A phenylalanine on one helix of the target, with a leucine and further aromatic residues nearby, marked the site studied here, and charged side chains lay around this hydrophobic patch. The target was a HEPN domain-containing protein from unclassified Anaerolineae, possibly a single domain of it, and the binder was a nanobody. Nothing here was measured: all structures and outcomes were computed.

Target: MINIEKHVAYWRDTATKDLQFAERLINRDQEIAYGLFFVHLSLEKAIKAHVCKQTKQIPPRIHNLLALAKLGEVGLSQEQRDYCTKMNLYNIEGRYPDMYFPQPSLEKAQEYLATAKEMITWLLNQL

Starting nanobody: QVQLQESGGGLVQAGGSLRLSCAASGNSISYYVMGWYRQAPGKEREFVAAISSDGRTVYADSVKGRFTISRDNAKNTVYLQMNSLKPEDTAVYYCASNDPGYWGQGTQVTVSS

Computed backbone of the complex, before any changes:
Amino acid sequence: MINIEKHVAYWRDTATKDLQFAERLINRDQEIAYGLFFVHLSLEKAIKAHVCKQTKQIPPRIHNLLALAKLGEVGLSQEQRDYCTKMNLYNIEGRYPDMYFPQPSLEKAQEYLATAKEMITWLLNQL
Amino acid sequence: QVQLQESGGGLVQAGGSLRLSCAASGNSISYYVMGWYRQAPGKEREFVAAISSDGRTVYADSVKGRFTISRDNAKNTVYLQMNSLKPEDTAVYYCASNDPGYWGQGTQVTVSS
Repeated sequence: MINIEKHVAYWRDTATKDLQFAERLINRDQEIAYGLFFVHLSLEKAIKAHVCKQTKQIPPRIHNLLALAKLGEVGLSQEQRDYCTKMNLYNIEGRYPDMYFPQPSLEKAQEYLATAKEMITWLLNQL
Repeated sequence: QVQLQESGGGLVQAGGSLRLSCAASGNSISYYVMGWYRQAPGKEREFVAAISSDGRTVYADSVKGRFTISRDNAKNTVYLQMNSLKPEDTAVYYCASNDPGYWGQGTQVTVSS
């Protein structure tokens, strides 16, 4: 039997922990690419909490933030959709084909981190 | 709160292998992002590898393909398998959780040519 409340809590709580790690990587360690990978991961998990709650099932193993938001019936604004589209670029482990993608500045990465904090707060408050 | 203890360091010849362990106590690591950092003499501490709660991994370029981070949540332990070791891998290796400001005591890895 699936304990939906426990699974929703897992996604919610681990989204928060991934965001804390992303902040450490970006702000303390200046490891921008790895930090932004965890920014994307934290957004993914926050949206998967909605998917789990909405479908009453384990979320699928997909990483596209827009596809997950659709499955979770999360009504994103156009600004949030644009942000998720940009953040999808960072869902790739390590530096595969996207290592040719220019790394953003520290200031830009900190902006992406701040936006993620706001969006995750908004997402988790709706659970 | 999680407390971390590294082990498995030592002296090894270039090309050799070592497996580091990070034993966690106090709380389960199953929800935590766990990572490894290292610090060579006279250098800043640098990121080596991290593993998310759901098993996704990232590696620094200098170790990708040679090092593997893994976790065993049942043993509350994180590992770093280091293969094809080079003298530039010589450093004190630290385990870290995503608890703010938390490091283990470190374990020395020395790779001789």

Numbering ran sequentially along each chain, without an antibody scheme. In the starting model, the nanobody's Val33 and Ala50 rested on that phenylalanine, target Phe21, and on target Phe38. Each candidate carried edits to the template, the best nanobody up to that point, and was compared with it.

The first candidate had asparagine in place of Val33, a CDR1 residue that lay against target Asp18, Phe21 and Phe38. Predicted affinity fell, and the template was kept. No reliable complex was obtained. A polar amide probably made a poor partner for two phenyl rings.

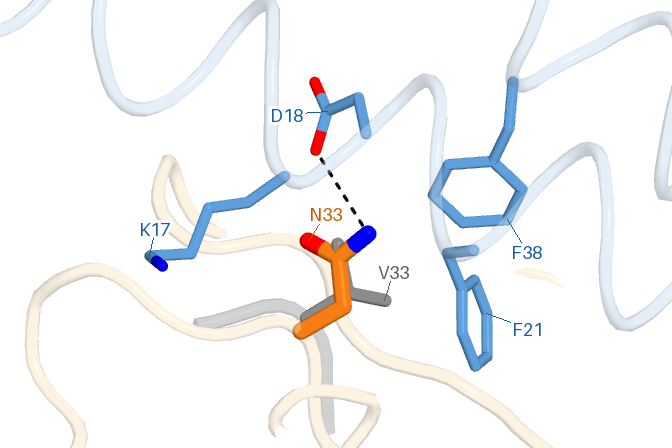
Asparagine in place of Val33 near target Asp18, Phe21 and Phe38, with the old side chain gray, the new one orange and target residues blue. Each close-up shows one of several predicted models, with close polar atoms joined by dashes; the discussion ignores those that don't recur across predictions.

Leucine in place of Val33 offered the same target residues a larger hydrophobic group. This edit was predicted to weaken binding and was dropped. The binding mode was again uncertain. Taken with asparagine, this suggested that the position required valine's compact shape as well as its nonpolar character.

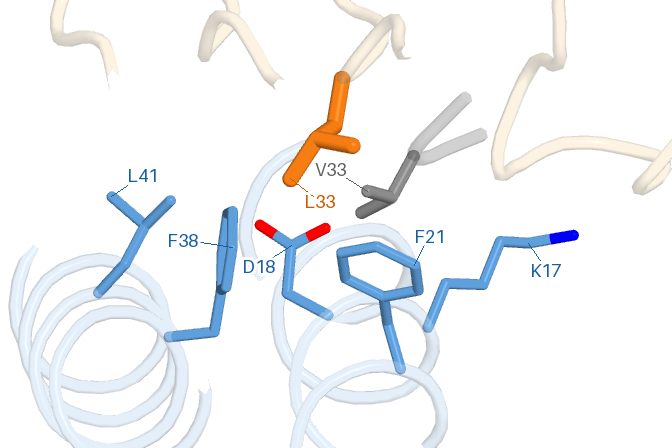
Leucine in place of Val33 near target Asp18, Phe21, Phe38 and Leu41.

The next candidate combined aspartate in place of Tyr59 with arginine in place of Asn98. In CDR2, Tyr59 made a backbone hydrogen bond with target Tyr34; in CDR3, Asn98 touched target Lys17 and Phe21 and hydrogen-bonded to the Lys17 backbone. The pair scored below the template and was discarded. It could not be placed with confidence. Arginine may have been repelled by target Lys17 and Arg24, but neither edit was tested alone.

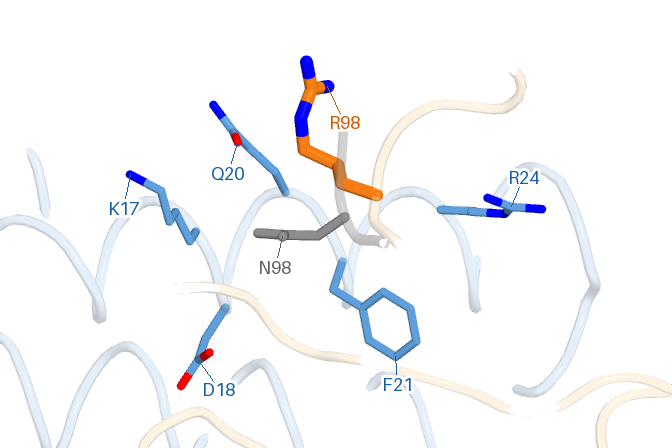
Arginine in place of Asn98 near target Lys17, Gln20, Phe21 and Arg24.

Tyrosine in place of Thr57 changed a CDR2 residue that formed a backbone hydrogen bond with target Glu93. Predicted affinity rose sharply, and this candidate became the template. Tyr57 lay against target Gly94, and the hydrogen bond was no longer seen. Glycine leaves the main chain exposed, so a broad aromatic side chain may have covered this target loop better than threonine could.

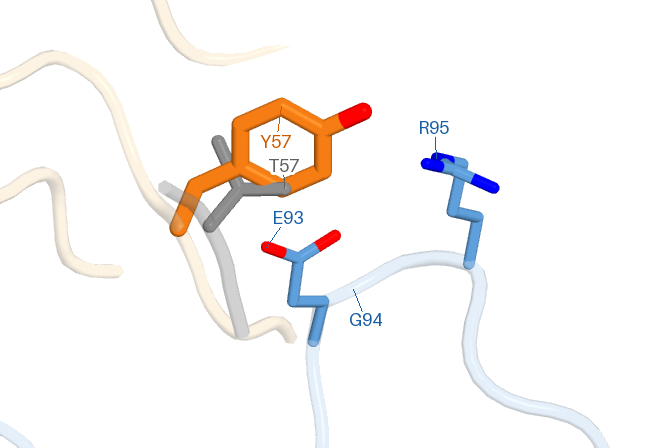
Tyrosine in place of Thr57 beside target Glu93, Gly94 and Arg95.

Leucine in place of Ser52 was paired with phenylalanine in place of Asp54, both in CDR2. Ser52 grazed target Asp18, Phe38, Leu41 and Lys45. Asp54, originally salt-bridged to Lys45, now only brushed it and target Tyr10 and Leu41. Predicted binding was greatly reduced, and neither edit was kept. No dependable complex emerged. Added hydrophobic bulk may have crowded a partly charged surface, although the two effects could not be separated.

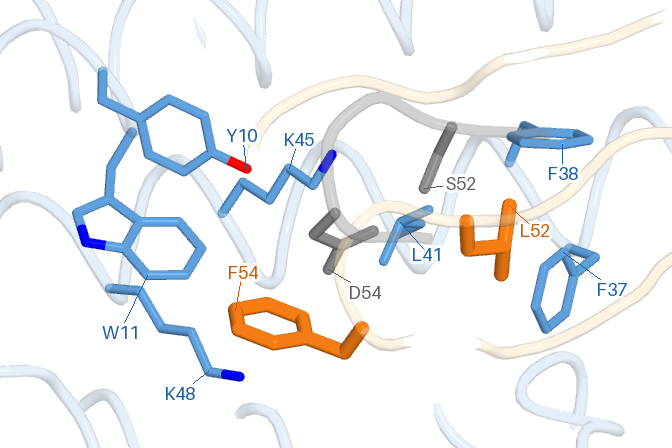
Leucine in place of Ser52 and phenylalanine in place of Asp54 near target Tyr10, Phe38, Leu41 and Lys45.

Glutamate in place of Ser97 altered a CDR3 residue joined to target Arg24 by a backbone hydrogen bond. The edit was predicted to be damaging and was set aside. That bond persisted, but no salt bridge formed. The contacts did not explain the loss; a long, charged side chain perhaps suited the nanobody's own loop poorly.

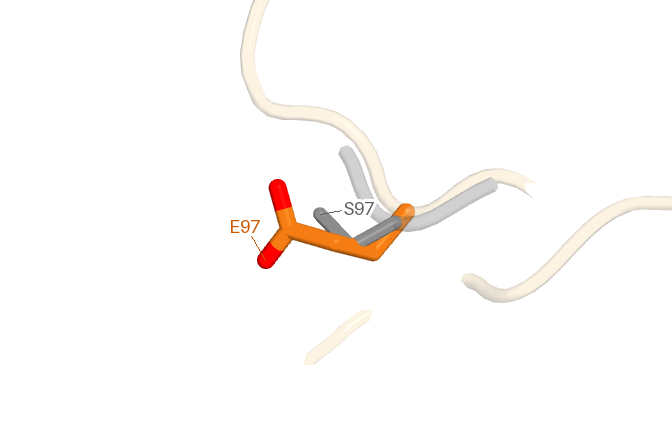
Glutamate in place of Ser97, with no target residue close enough to be drawn.

Threonine in place of Ser97 added a methyl group at the same position opposite target Arg24. Predicted binding was improved, and Thr97 joined Tyr57 in the template. The backbone bond remained, while the nanobody's Asn98 lost its hydrogen bond to target Lys17. Since no new contact accounted for the gain, the short, branched side chain may have steadied the base of CDR3 in a way glutamate could not.

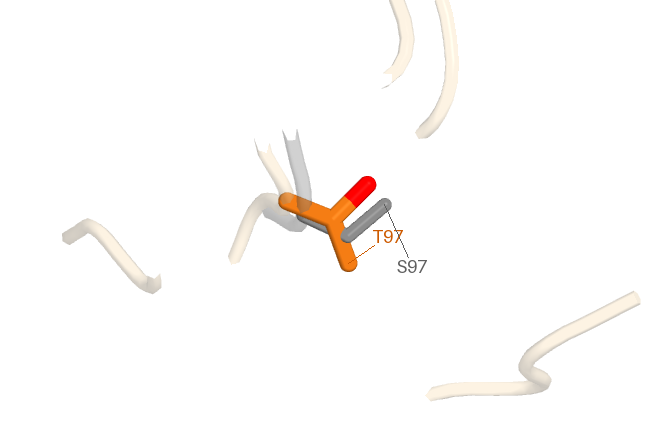
Threonine in place of Ser97, with no target residue near enough to appear.

Another candidate had threonine in place of Ser53, a CDR2 residue that hydrogen-bonded to target Tyr10 and Lys45 and nestled against Tyr10 and Thr14. It scored far below the template and was dropped. Its position on the target was unresolved. The hydroxyl had been preserved, so the extra methyl probably lacked room or turned the hydroxyl away from its partners.

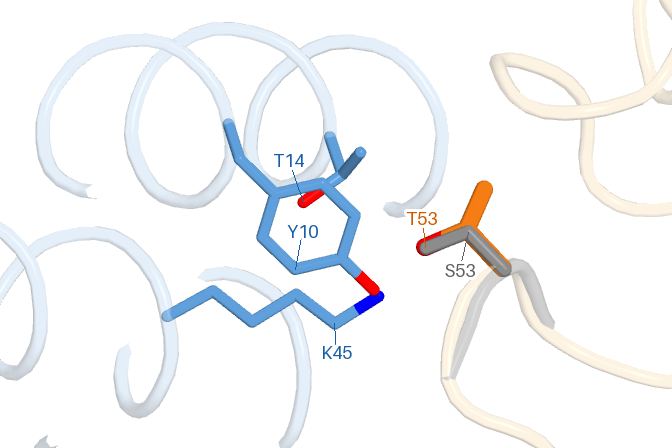
Threonine in place of Ser53, laid onto the template's pose, near target Tyr10, Thr14 and Lys45.

Histidine in place of Ser53 presented a polar ring to target Tyr10, Thr14 and Lys45. Predicted affinity fell steeply, leaving the template unaltered. No trustworthy complex was found. Although imidazole can form hydrogen bonds, it was probably too large to reproduce those of serine.

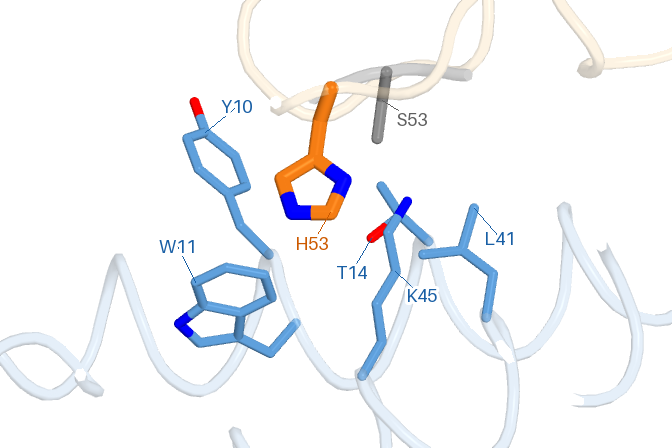
Histidine in place of Ser53 near target Tyr10, Trp11, Thr14 and Lys45.

Glycine in place of Ser53 removed the side chain that faced those same target residues. This edit was predicted to weaken binding greatly and was not retained. Gly53 only skimmed target Tyr10 and made neither hydrogen bond, although the nanobody's Asn98 regained its bond to target Lys17. Together, the three replacements implied a need for both a hydroxyl and very little bulk.

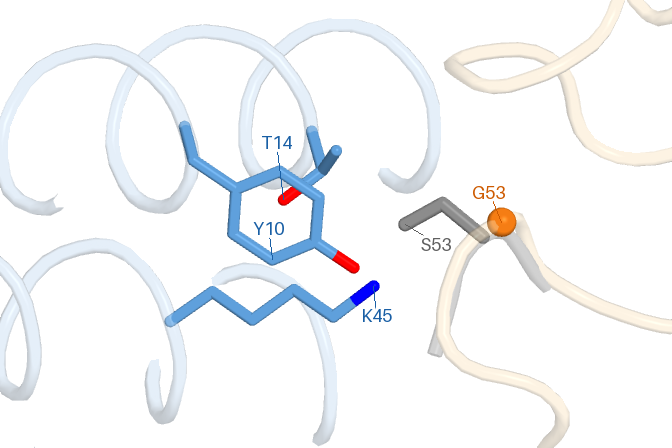
Glycine in place of Ser53 near target Tyr10, Thr14 and Lys45.

Leucine in place of Val58 lengthened a CDR2 side chain that rested on target Tyr34 and Phe37. Predicted binding was reduced, so valine stayed. Leu58 touched the same two rings, leaving no clear explanation in the contacts. Valine may simply have fitted them more closely, or better supported the nanobody's strand.

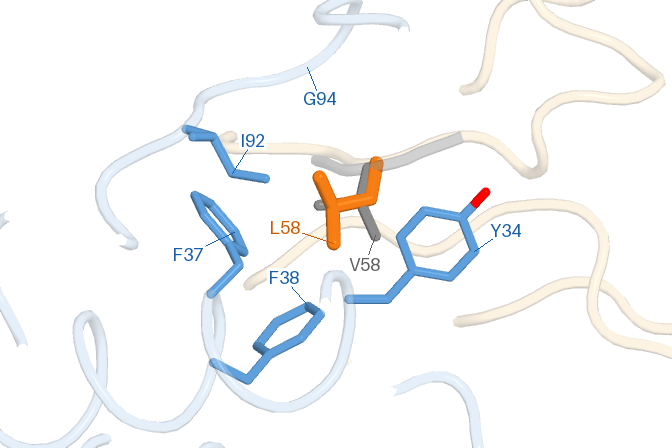
Leucine in place of Val58 near target Tyr34, Phe37, Phe38 and Ile92.

Isoleucine in place of Val33 came together with tryptophan in place of Tyr59. The valine contacted target Asp18, Phe21 and Phe38, and the tyrosine made its backbone bond with target Tyr34. The combination was predicted to be highly damaging and was abandoned. The model gave no convincing arrangement. Crowding at position 33 would agree with the leucine result, but tryptophan could also have been responsible.

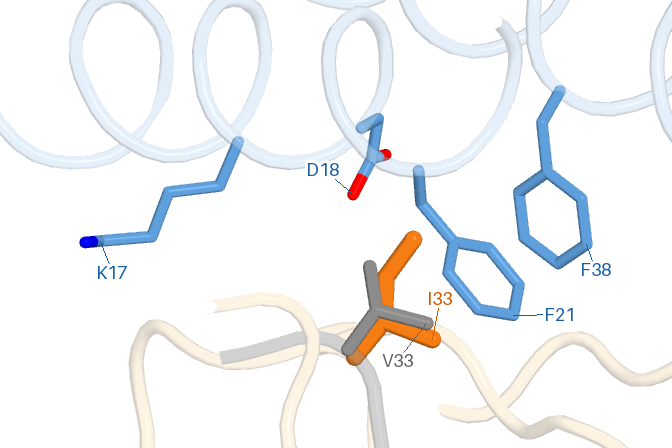
Isoleucine in place of Val33 near target Lys17, Asp18, Phe21 and Phe38.

Lysine in place of Asp54 reversed the charge of a residue in light contact with target Tyr10, Leu41 and Lys45. Predicted affinity dropped markedly, and aspartate was retained. The complex could not be modelled reliably. Repulsion from target Lys45 was a plausible cause, as was loss of an aspartate that shaped the CDR2 turn; the earlier phenylalanine had also removed that acid.

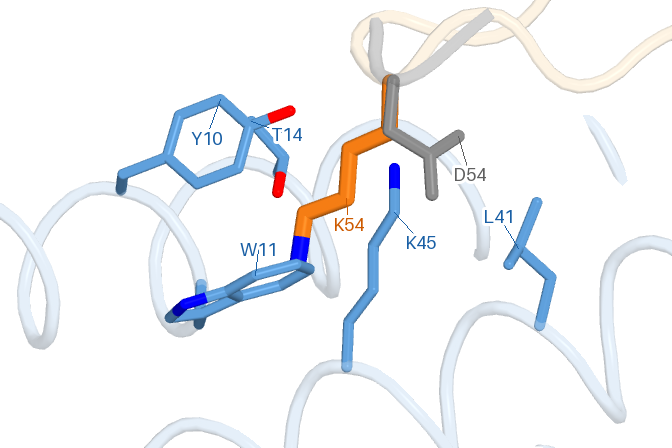
Lysine in place of Asp54, laid onto the template's pose, near target Tyr10, Leu41 and Lys45.

Aspartate in place of Ser52 put an acid where serine lightly touched target Asp18, Phe38, Leu41 and Lys45. The candidate scored well below the template and was discarded. Asp52 touched Leu41 and formed a salt bridge with Lys45, but sat close to the like-charged Asp18. The nanobody's Asp54 and Val58 gained contacts with target Trp11 and Phe38, respectively, while its Tyr59 and Asp61 lost hydrogen bonds to target Tyr34. Repulsion and extra bulk probably shifted the loop, outweighing the salt bridge.

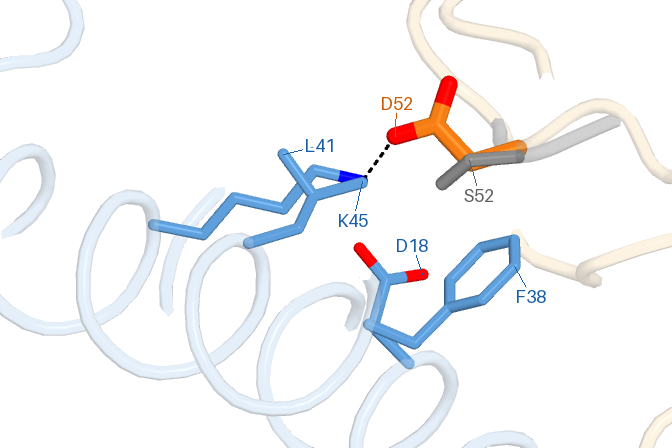
Aspartate in place of Ser52 among target Asp18, Phe38, Leu41 and Lys45.

Histidine in place of Arg56 shortened a CDR2 side chain that lay along target Leu41, His63 and Glu93. The arginine also formed a salt bridge with target Glu44 and a hydrogen bond with His63, despite the nearby positive charge of target Lys48. Predicted affinity fell, and the edit was not adopted. His56 touched target Phe37, Leu41 and Glu93 and hydrogen-bonded to Glu93, while the nanobody's Val58 gained contact with target Phe38. These apparently did not compensate for the lost links to Glu44 and His63.

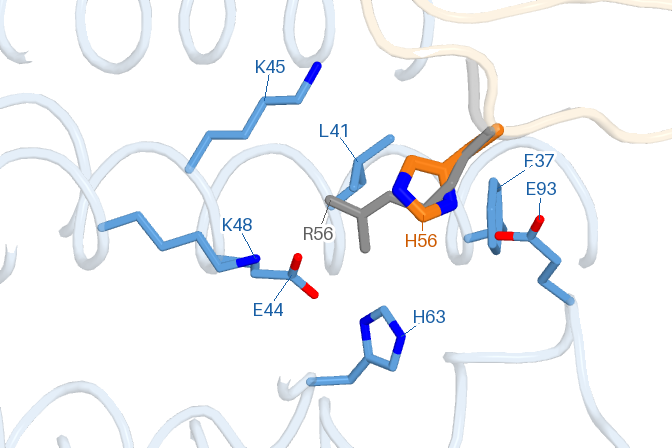
Histidine in place of Arg56 near target Phe37, Leu41, Glu44, His63 and Glu93.

Tyrosine in place of Val33 was combined with tryptophan in place of Gly101. The valine sat on target Asp18, Phe21 and Phe38, while the CDR3 glycine grazed target Arg24 and Arg28. Predicted binding was severely reduced, and the template stood. No credible complex was produced. Tyrosine probably overfilled a space that had not accepted leucine, though the tryptophan's share was unknown.

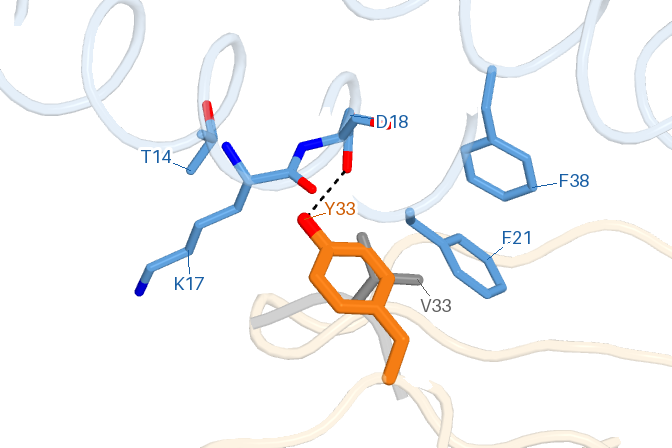
Tyrosine in place of Val33 near target Thr14, Asp18, Phe21 and Phe38.

Tyrosine in place of Arg56 substituted a neutral ring for the side chain that bonded to target Glu44 and His63 and touched Leu41 and Glu93. The edit was predicted to be very damaging and was left out. The binding mode was undetermined. As with histidine, a rigid ring presumably could not supply arginine's flexible reach and positive charge.

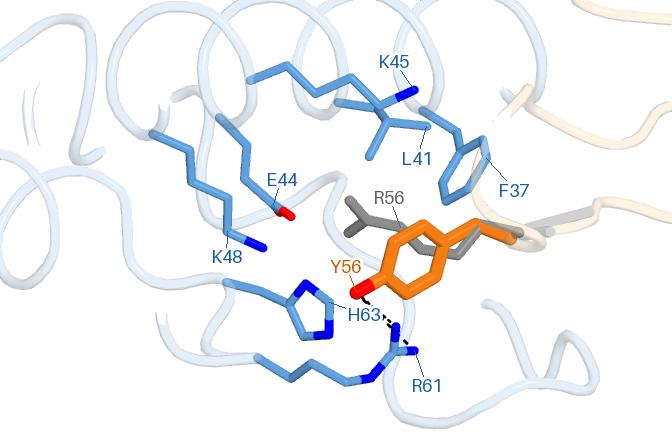
Tyrosine in place of Arg56 near target Leu41, Glu44, Lys48 and His63.

Serine in place of Tyr59 was tested with glutamine in place of Asp99. Tyr59 made a backbone bond with target Tyr34, and Asp99, in CDR3, made only slight contact with target Arg24. The pair was predicted to strengthen binding, and both edits entered the template. Ser59 merely brushed Tyr34, whereas Gln99 gained a backbone hydrogen bond with Arg24. That bond may have helped, but neither edit could be credited alone.

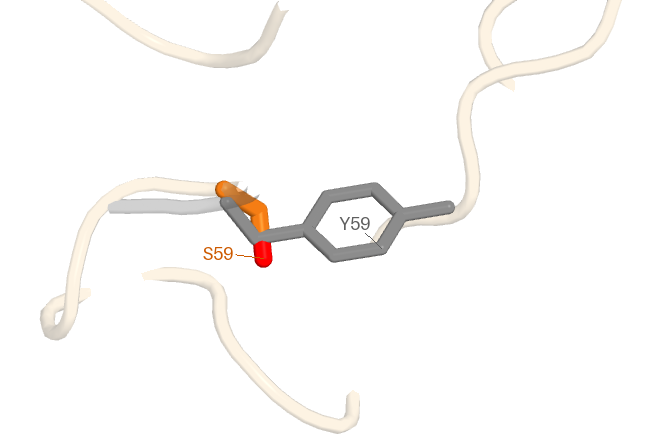
Serine in place of Tyr59, with no target residue close enough to be drawn.

This candidate was the best overall, carrying Tyr57, Ser59, Thr97 and Gln99. Its predicted affinity was far above that of the starting nanobody, and its interface was modelled with confidence.

Final nanobody: QVQLQESGGGLVQAGGSLRLSCAASGNSISYYVMGWYRQAPGKEREFVAAISSDGRYVSADSVKGRFTISRDNAKNTVYLQMNSLKPEDTAVYYCATNQPGYWGQGTQVTVSS

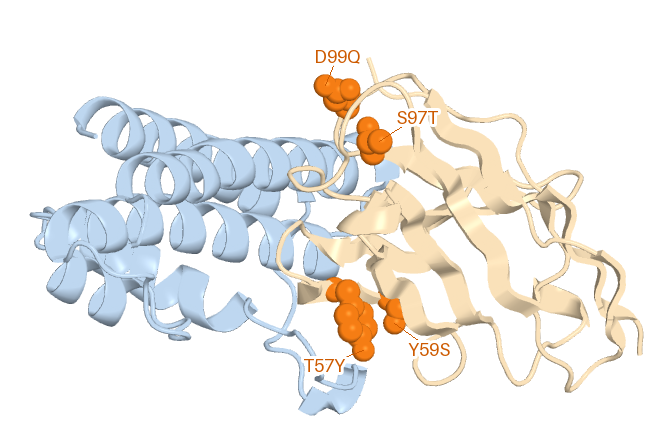
The whole final complex, with the target pale blue, the nanobody pale orange and the side chains that differ from the start as orange spheres.

The predictions favored compact hydrophobic side chains against the target's aromatic patch: Val33 and Ala50 on target Phe21 and Phe38, and Val58 on target Tyr34, Phe37 and Ile92. Framework Tyr37 and Phe47, which were never varied, also covered target Phe21. Beside the patch, small hydroxyl side chains were preferred. In the final model, Ser52 hydrogen-bonded to target Asp18 and Lys45, and Ser53 to target Tyr10 and Lys45, with Asp54 retained next to them. Position 56 called for a long, positive side chain able to reach target Glu44 and His63.

Tyrosine at 57 gave the largest predicted gain, although its contact with target Gly94 was not evident in the final model. Threonine was favored at 97, and serine at 59 and glutamine at 99 were supported only as a pair; Thr97 and Gln99 both met target Arg24 through backbone hydrogen bonds. The predictions argued against extra bulk at 33, 52, 53 and 58, a polar amide at 33, loss of the hydroxyl at 53, rings at 56, acids at 52 and 97, and a positive charge at 54.